Substitutions in a nanobody against a Thermoleophilaceae transcriptional regulator

A tryptophan, the only one in the target sequence, sits beside a glutamate in a helix at the site described here. The target is a putative transcriptional regulator from Thermoleophilaceae, possibly just one domain of it, and the binder is a nanobody. All structures and binding effects below were computed, and none was measured in a laboratory.

Target sequence: MAAPKKELDFSGELQNAVMAAVWELGEAKVDDVRNLLPRRRRPAYNTVQTVMNRLVERGLLKRTRQGNAYVYSAKLAEAEYLARTIQTRLAGASPSARRAVLVNLVGELESDDLDELARYANRIRRARGKAGS

Starting nanobody: EVQLVESGGGLVQAGGSLRLSCVASGITISSHILAWYRQPPGNERDWVATISDRFINYADSVKGRFTVSRDNAKNTLYLQMNSLEPEDTATYYCWDNRYSIWGQGTLVTVSS

The two are predicted to dock like this:
Amino acid sequence: MAAPKKELDFSGELQNAVMAAVWELGEAKVDDVRNLLPRRRRPAYNTVQTVMNRLVERGLLKRTRQGNAYVYSAKLAEAEYLARTIQTRLAGASPSARRAVLVNLVGELESDDLDELARYANRIRRARGKAGS
Amino acid sequence: EVQLVESGGGLVQAGGSLRLSCVASGITISSHILAWYRQPPGNERDWVATISDRFINYADSVKGRFTVSRDNAKNTLYLQMNSLEPEDTATYYCWDNRYSIWGQGTLVTVSS
């Protein structure tokens, strides 16, 4: 019954594609970003502009005026952006469900990534121990 | 430990050149999106240049004067800065998009 979506939504593919384009371009106008989006489902200019302005409001992009147009750059790098997205998707889950998902994701890591995560976790534990002491 | 460490900054006369280096340790930066930013005294951090596997882009203010490159064998990002002007005075930072990490910065001062 429901018609398929004609364009990407803000919590899905379009938001991710816009962020990836801005990261790769460094600074970009709306059309620069739009031209890097997948041709098959490339949204209209105003749709991309709306997403980019929403990302500015959320602190993910920064914009400045250059002449008659805004130029956008990223305020967050890829790992920070992904962490926010994951946190948002997990926000409605119970604490036990969130932990189970995290355990499963850790189990899928390659050995080098797992070692890096372990080192980071130990650093955090150590810092918290010093602060709590 | 994952780190980016910039070097090569210093005092230079207008019209001069400097080459900045950013050495990554604890990660391999090949195929990453990497960038240089700069923060002039008392101002926000401004984008300078970005390098990826597909593109190299520059801010208009540095096009033709600055060249970004990388040496994957040395795990190092470079910024060659020519024809320096006093407005290029800033702390220069390298940035790795994949891991969301910044270097500690290297100061470039351009005197007239």

Numbering is sequential along each chain and follows no antibody scheme. In the starting model, the binder's CDR2 lay against target Glu24 and Leu25, while CDR3 reached Trp23 and the stretch from Ala77 to Glu80. Every substitution was in the binder, and each design was compared with its parent sequence, the best one up to that point.

1. S52G and S100V replaced a CDR2 serine that hydrogen-bonded to target Glu24 and a CDR3 serine that packed against target Glu80. Following these substitutions, the binder was predicted to bind much more weakly. No reliable pose emerged. Glycine cannot supply the hydroxyl bond, and valine puts a branched hydrocarbon beside a carboxylate, so either could have contributed.

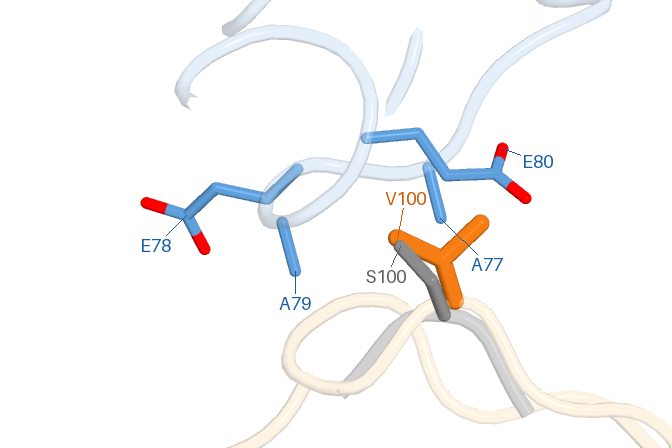
S100V, superposed on the parent pose near target Ala77 to Glu80, with the old side chain gray, the new one orange and target residues blue. In every panel, a dashed line is a polar contact in that particular model; only those that persist from model to model count as bonds in the text.

2. F55I and N97I came next. In CDR2, Phe55 had rested on target Glu24 and Leu36, while in CDR3, Asn97 had packed on Trp23 and hydrogen-bonded to it and to the Glu78 backbone. This form was predicted to grip the target less tightly, and its position was uncertain. Isoleucine keeps position 55 hydrophobic, so I suspect the loss of the asparagine's amide more.

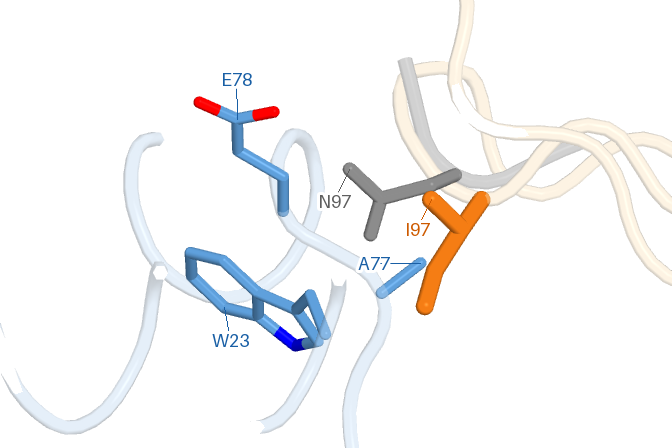
N97I with target Trp23, Ala77 and Glu78.

3. T50M and W95F changed a CDR2 threonine that grazed target Trp23, Glu24 and Gly26, and a CDR3 tryptophan that lay on Ala77. The pair was computed to be unfavorable for binding, with no dependable placement. Phenylalanine preserves an aromatic ring, whereas the long methionine may not have fitted so near the end of the target helix.

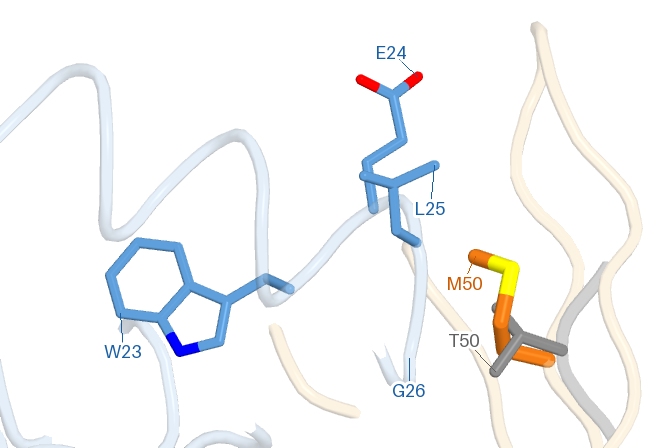
T50M beside target Trp23 to Gly26.

4. N57W and N97F put aromatic rings in place of two asparagines, one in CDR2 bonded to the backbone of target Leu25, the other to Trp23 and the Glu78 backbone. The result was likely a far poorer binder than the parent sequence, and the model could not settle on a complex. Backbone groups favor close polar partners, and these rings probably added bulk where compact amides had served.

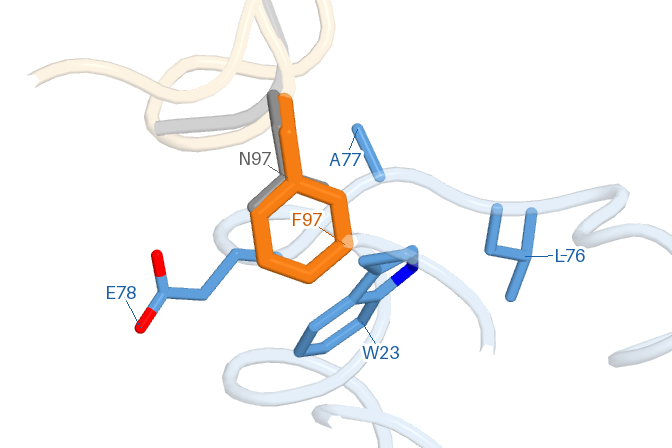
N97F, superposed on the parent pose, with target Trp23 and Leu76 to Glu78.

5. D96I and Y99M altered CDR3, where Asp96 had only brushed target Ala77 and Tyr99 had packed on Glu116. With both in place, predicted binding was weaker and the docking unclear. Such modest contacts explain little, though the aspartate might have helped shape the loop.

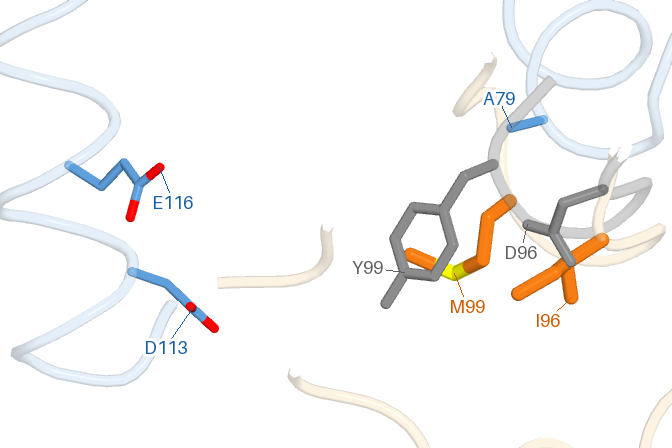
Y99M and D96I with target Ala79, Asp113 and Glu116.

6. T50S and R98Q trimmed two binder residues at the margin of contact, Thr50 near target Trp23, Glu24 and Gly26, and Arg98 near Glu78 and Ala79. This version was expected to hold the target less tightly. No pose could be trusted, but removing a positive charge beside a glutamate-rich patch is a plausible cost, as is losing the threonine's methyl group.

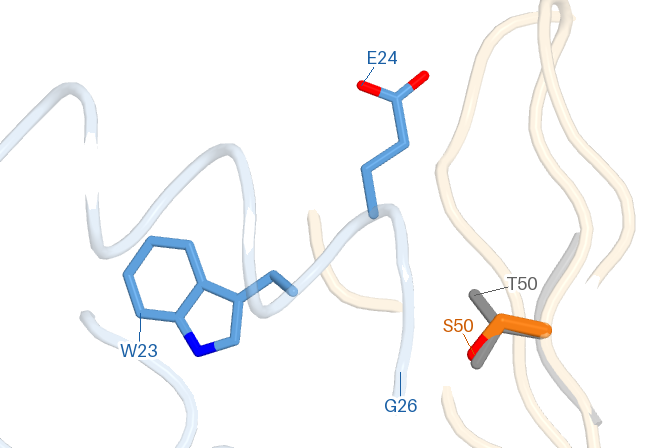
T50S with target Trp23, Glu24 and Gly26.

7. I33L and S100T were conservative substitutions, at a CDR1 isoleucine packed on target Trp23 and Glu24 and at the serine against Glu80. They were predicted to be strongly unfavorable for binding, and left no well-defined interface. Moving a branch point or adding a methyl group may be enough to upset a close fit.

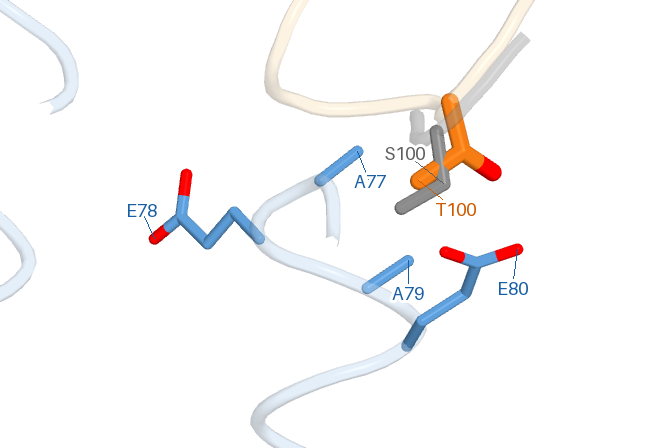
S100T with target Ala77 to Glu80.

8. N97P and S100E replaced the CDR3 residues that met target Trp23 and Glu78, and Glu80, respectively. The design was likely a much poorer binder than its parent, with no convincing pose. Proline lacks a backbone NH and restricts the loop, while the new glutamate would probably be repelled by the target's own.

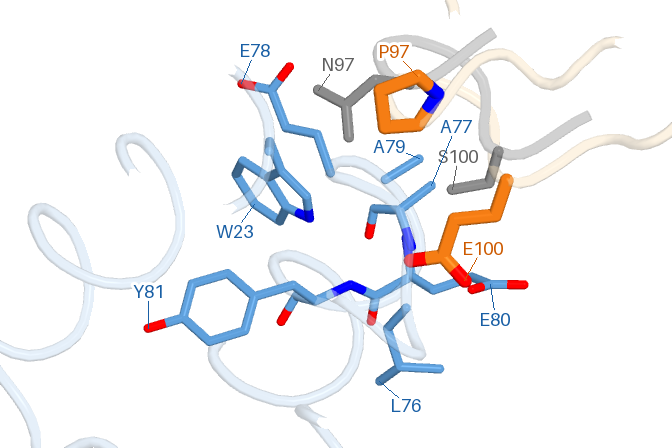
N97P and S100E, superposed on the parent pose, with target Trp23 and Leu76 to Tyr81.

9. R54N and F55V changed CDR2, where Arg54 had formed a salt bridge with target Glu24 and Phe55 had covered Glu24 and Leu36. Following this pair, the binder was predicted to bind more strongly. Asn54 hydrogen-bonded to Glu24 and Val55 packed on Leu36. Elsewhere, binder Thr50 settled against Glu24 and Asn97 against Ala77, although Ser52 lost its hydrogen bond to Glu24. The smaller side chains may have let the binder seat more closely. This design became the parent sequence.

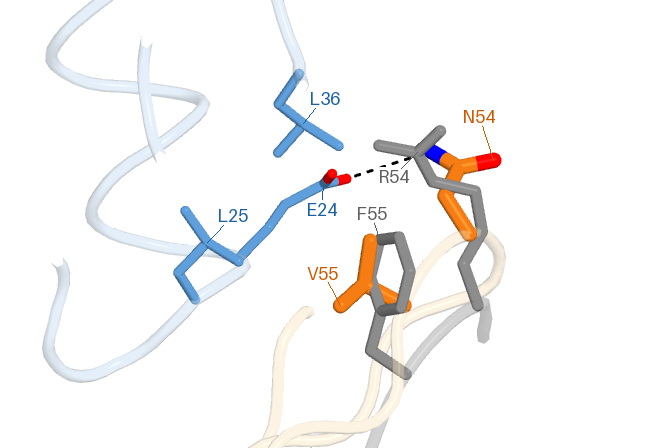
F55V and R54N with target Glu24, Leu25 and Leu36.

10. S52A and S100T revisited the two serines. In the new parent, Ser52 packed on target Glu24, and Ser100 both packed on and hydrogen-bonded to Glu80. This form was predicted to grip far less tightly and could not be placed with confidence. Both designs carrying Thr100 had now fared badly, suggesting little room for a branch there, though the missing hydroxyl at 52 could also have mattered.

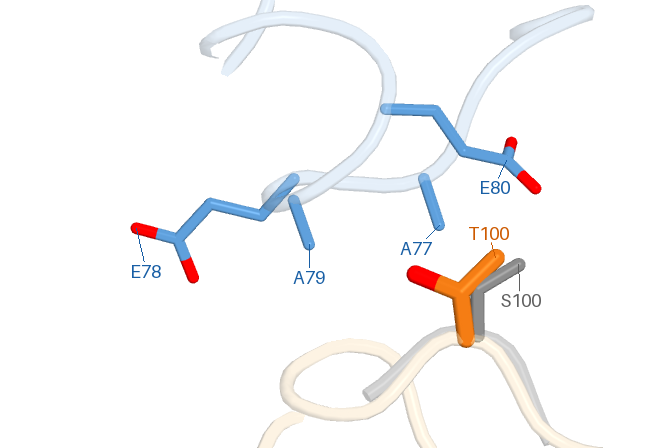
S100T, superposed on the parent pose, with target Ala77 to Glu80.

11. S31D and W95F combined a CDR1 position that had no steady target contact with the tryptophan on target Ala77. Together they were computed to favor binding. Asp31 still made no lasting contact, Phe95 only skimmed Ala77, and binder Asn97 lost a hydrogen bond to the Glu78 backbone, so the contacts do not account for the gain. Both substitutions were carried forward, which makes Met50 the likelier problem in design 3.

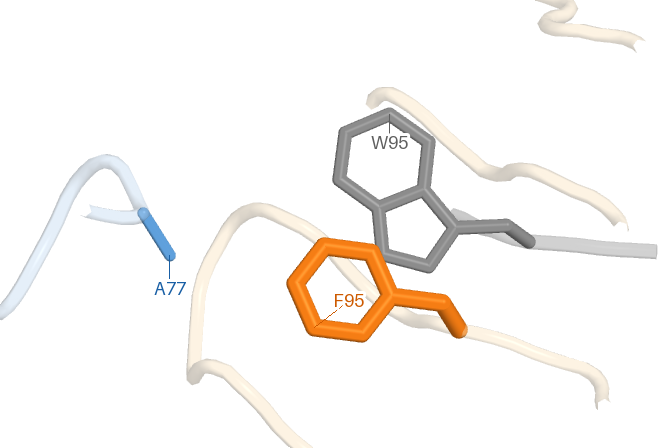
W95F beside target Ala77.

12. V55A and Y99N shortened the valine lying on target Glu24 and Leu36 and the tyrosine that packed on and hydrogen-bonded to Glu116. This was likely a far poorer binder than the parent sequence, and its pose was unresolved. Both substitutions gave up hydrophobic surface, and alanine may have been too short to fill the space beside Leu36.

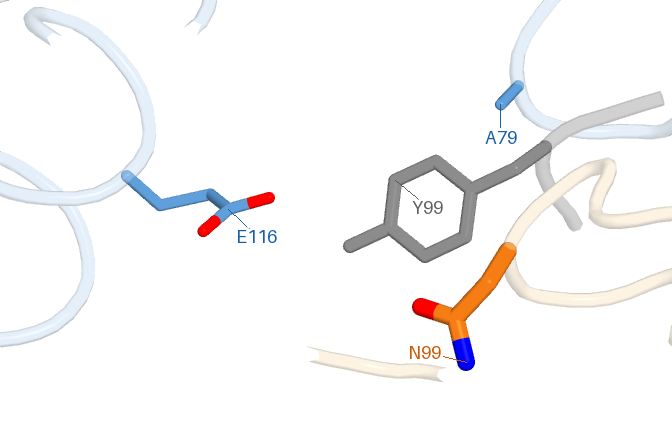
Y99N with target Ala79 and Glu116.

13. T50R and S100L enlarged two small hydroxyl-bearing residues, one packed on target Glu24 and the other bonded to Glu80. After these substitutions, predicted binding was much weaker, with no credible complex. Arginine might seem a good partner for this acidic surface, but crowding at either position probably outweighed any attraction.

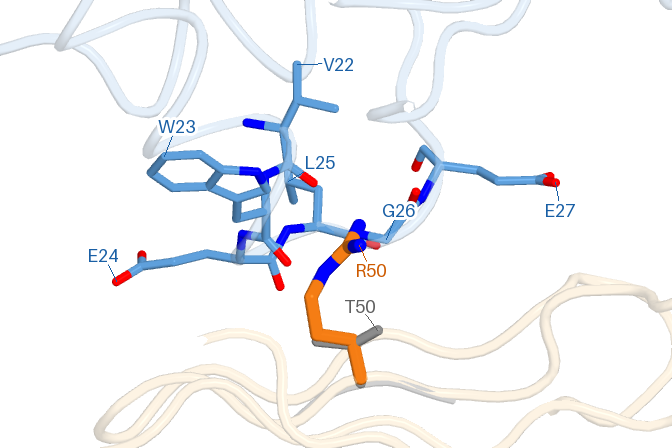
T50R, superposed on the parent pose, with target Val22 to Glu27.

14. G26A and S100A changed the binder's CDR1 glycine, whose backbone hydrogen-bonded to target Arg119, and the serine bonded to Glu80. This form was predicted to grip about as tightly as its parent. Ala26 kept the backbone bond, while Ala100 made only glancing contact with Ala77 and Glu80. Small size therefore seemed more important at position 100 than the hydroxyl. The parent sequence was retained.

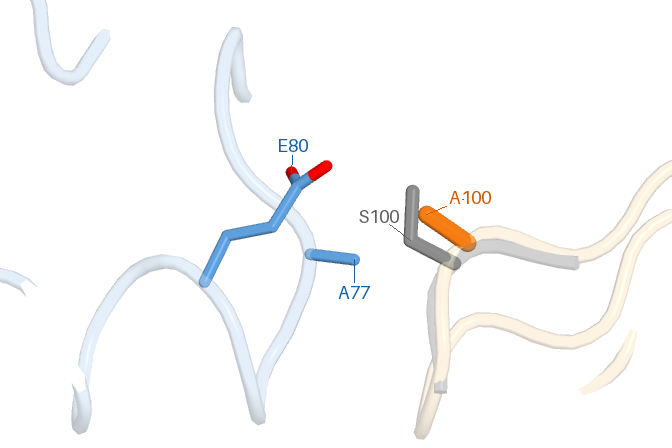
S100A with target Ala77 and Glu80.

15. N97R and R98H altered neighboring CDR3 residues. Asn97 had packed on target Trp23 and Ala77 and paired its backbone with that of Glu78. Arg98 had formed a salt bridge with Glu78 and a backbone bond with Ala79. The substitutions were predicted to be highly unfavorable, and no clear binding mode remained. Histidine, short and mostly uncharged, would struggle to keep the salt bridge, and arginine may have been too long for the space beside Trp23.

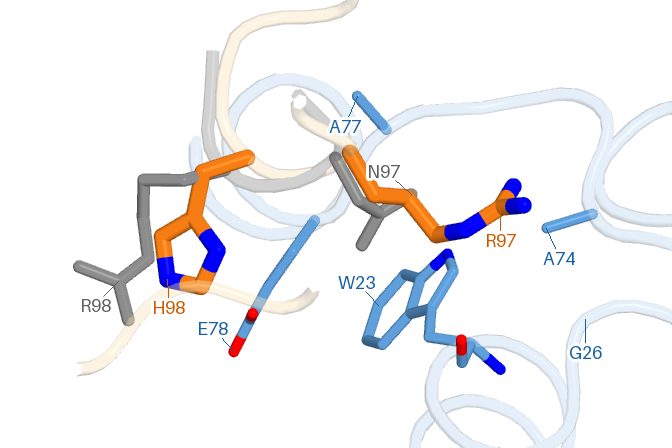
N97R and R98H with target Trp23, Gly26, Ala74, Ala77 and Glu78.

16. N54T and N97I replaced the asparagine hydrogen-bonded to target Glu24 and the one nestled against Trp23, Ala77 and Glu78. The design was likely a much poorer binder than the parent sequence, without a reliable pose. Threonine may have reached Glu24 less well, and isoleucine at 97 again offered no polar side chain to this partly polar spot.

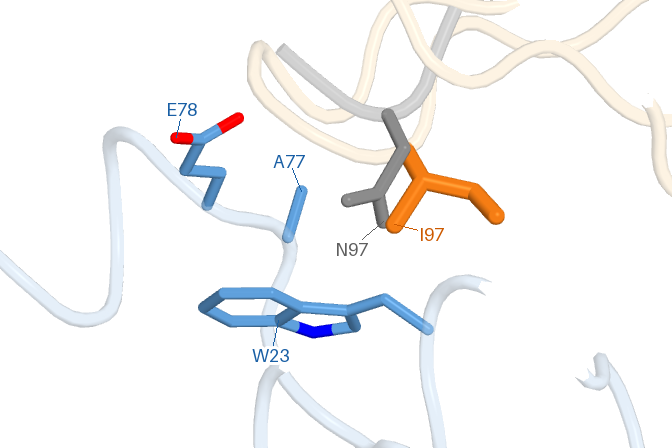
N97I, superposed on the parent pose, with target Trp23, Ala77 and Glu78.

17. N54R and Y99I exchanged the asparagine bonded to target Glu24 and the tyrosine bonded to Glu116. Following these substitutions, the binder was predicted to bind more strongly. Arg54 restored the salt bridge with Glu24 and also hydrogen-bonded to the Leu36 backbone, while Ile99 barely met Ala79. Binder Val55 lost its packing on Leu36, and Asn97 its packing on Ala77. The arginine's reach and charge are the likeliest explanation, which hints that Val55 drove the gain in design 9, though neither was tested alone. Both substitutions were kept.

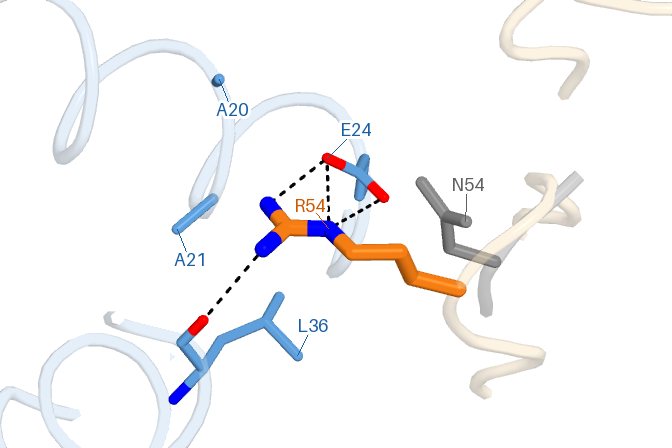
N54R with target Ala20, Ala21, Glu24 and Leu36.

Design 17 was the best overall, differing from the start by S31D, F55V, W95F and Y99I. It was predicted to bind far better than the starting nanobody, with moderate confidence in the modelled interface.

Final nanobody: EVQLVESGGGLVQAGGSLRLSCVASGITISDHILAWYRQPPGNERDWVATISDRVINYADSVKGRFTVSRDNAKNTLYLQMNSLEPEDTATYYCFDNRISIWGQGTLVTVSS

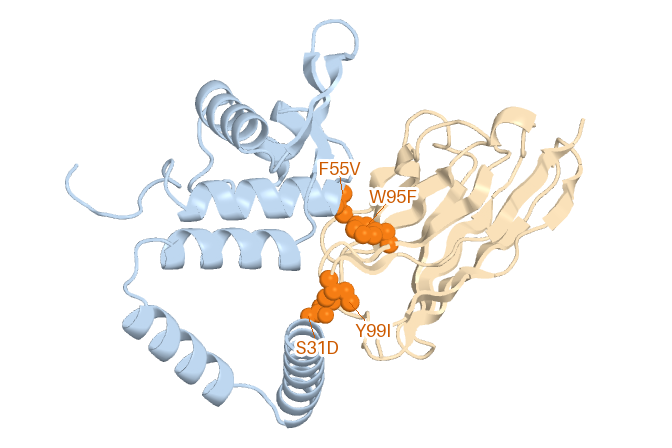
The final complex, with the target pale blue, the binder pale orange and the side chains that differ from the start as orange spheres.

The predictions favor a binder that surrounds target Glu24, with small hydroxyl-bearing side chains at 50 and 52, arginine at 54 and a compact hydrophobic valine at 55. Beside these, binder Ile33 packs on Trp23 and Glu24, framework Trp47 covers target Gly26 and Glu27, and Asn57 bonds to the Leu25 backbone. In CDR3 they favor asparagine at 97 against Trp23, arginine at 98 for Glu78, backbone pairing with Glu78 and Ala79, and a very small residue at 100 facing Glu80. Large aromatics at 95 and 99, and the contact with Glu116, appeared dispensable.

The predictions argue against replacing Asn97, removing the charge at 98 or the hydroxyl at 52, putting a long side chain at 50, or going larger than serine at 100. Because the substitutions always came in pairs, these preferences are inferences, best supported at 97 and 100, where the pattern held across several designs.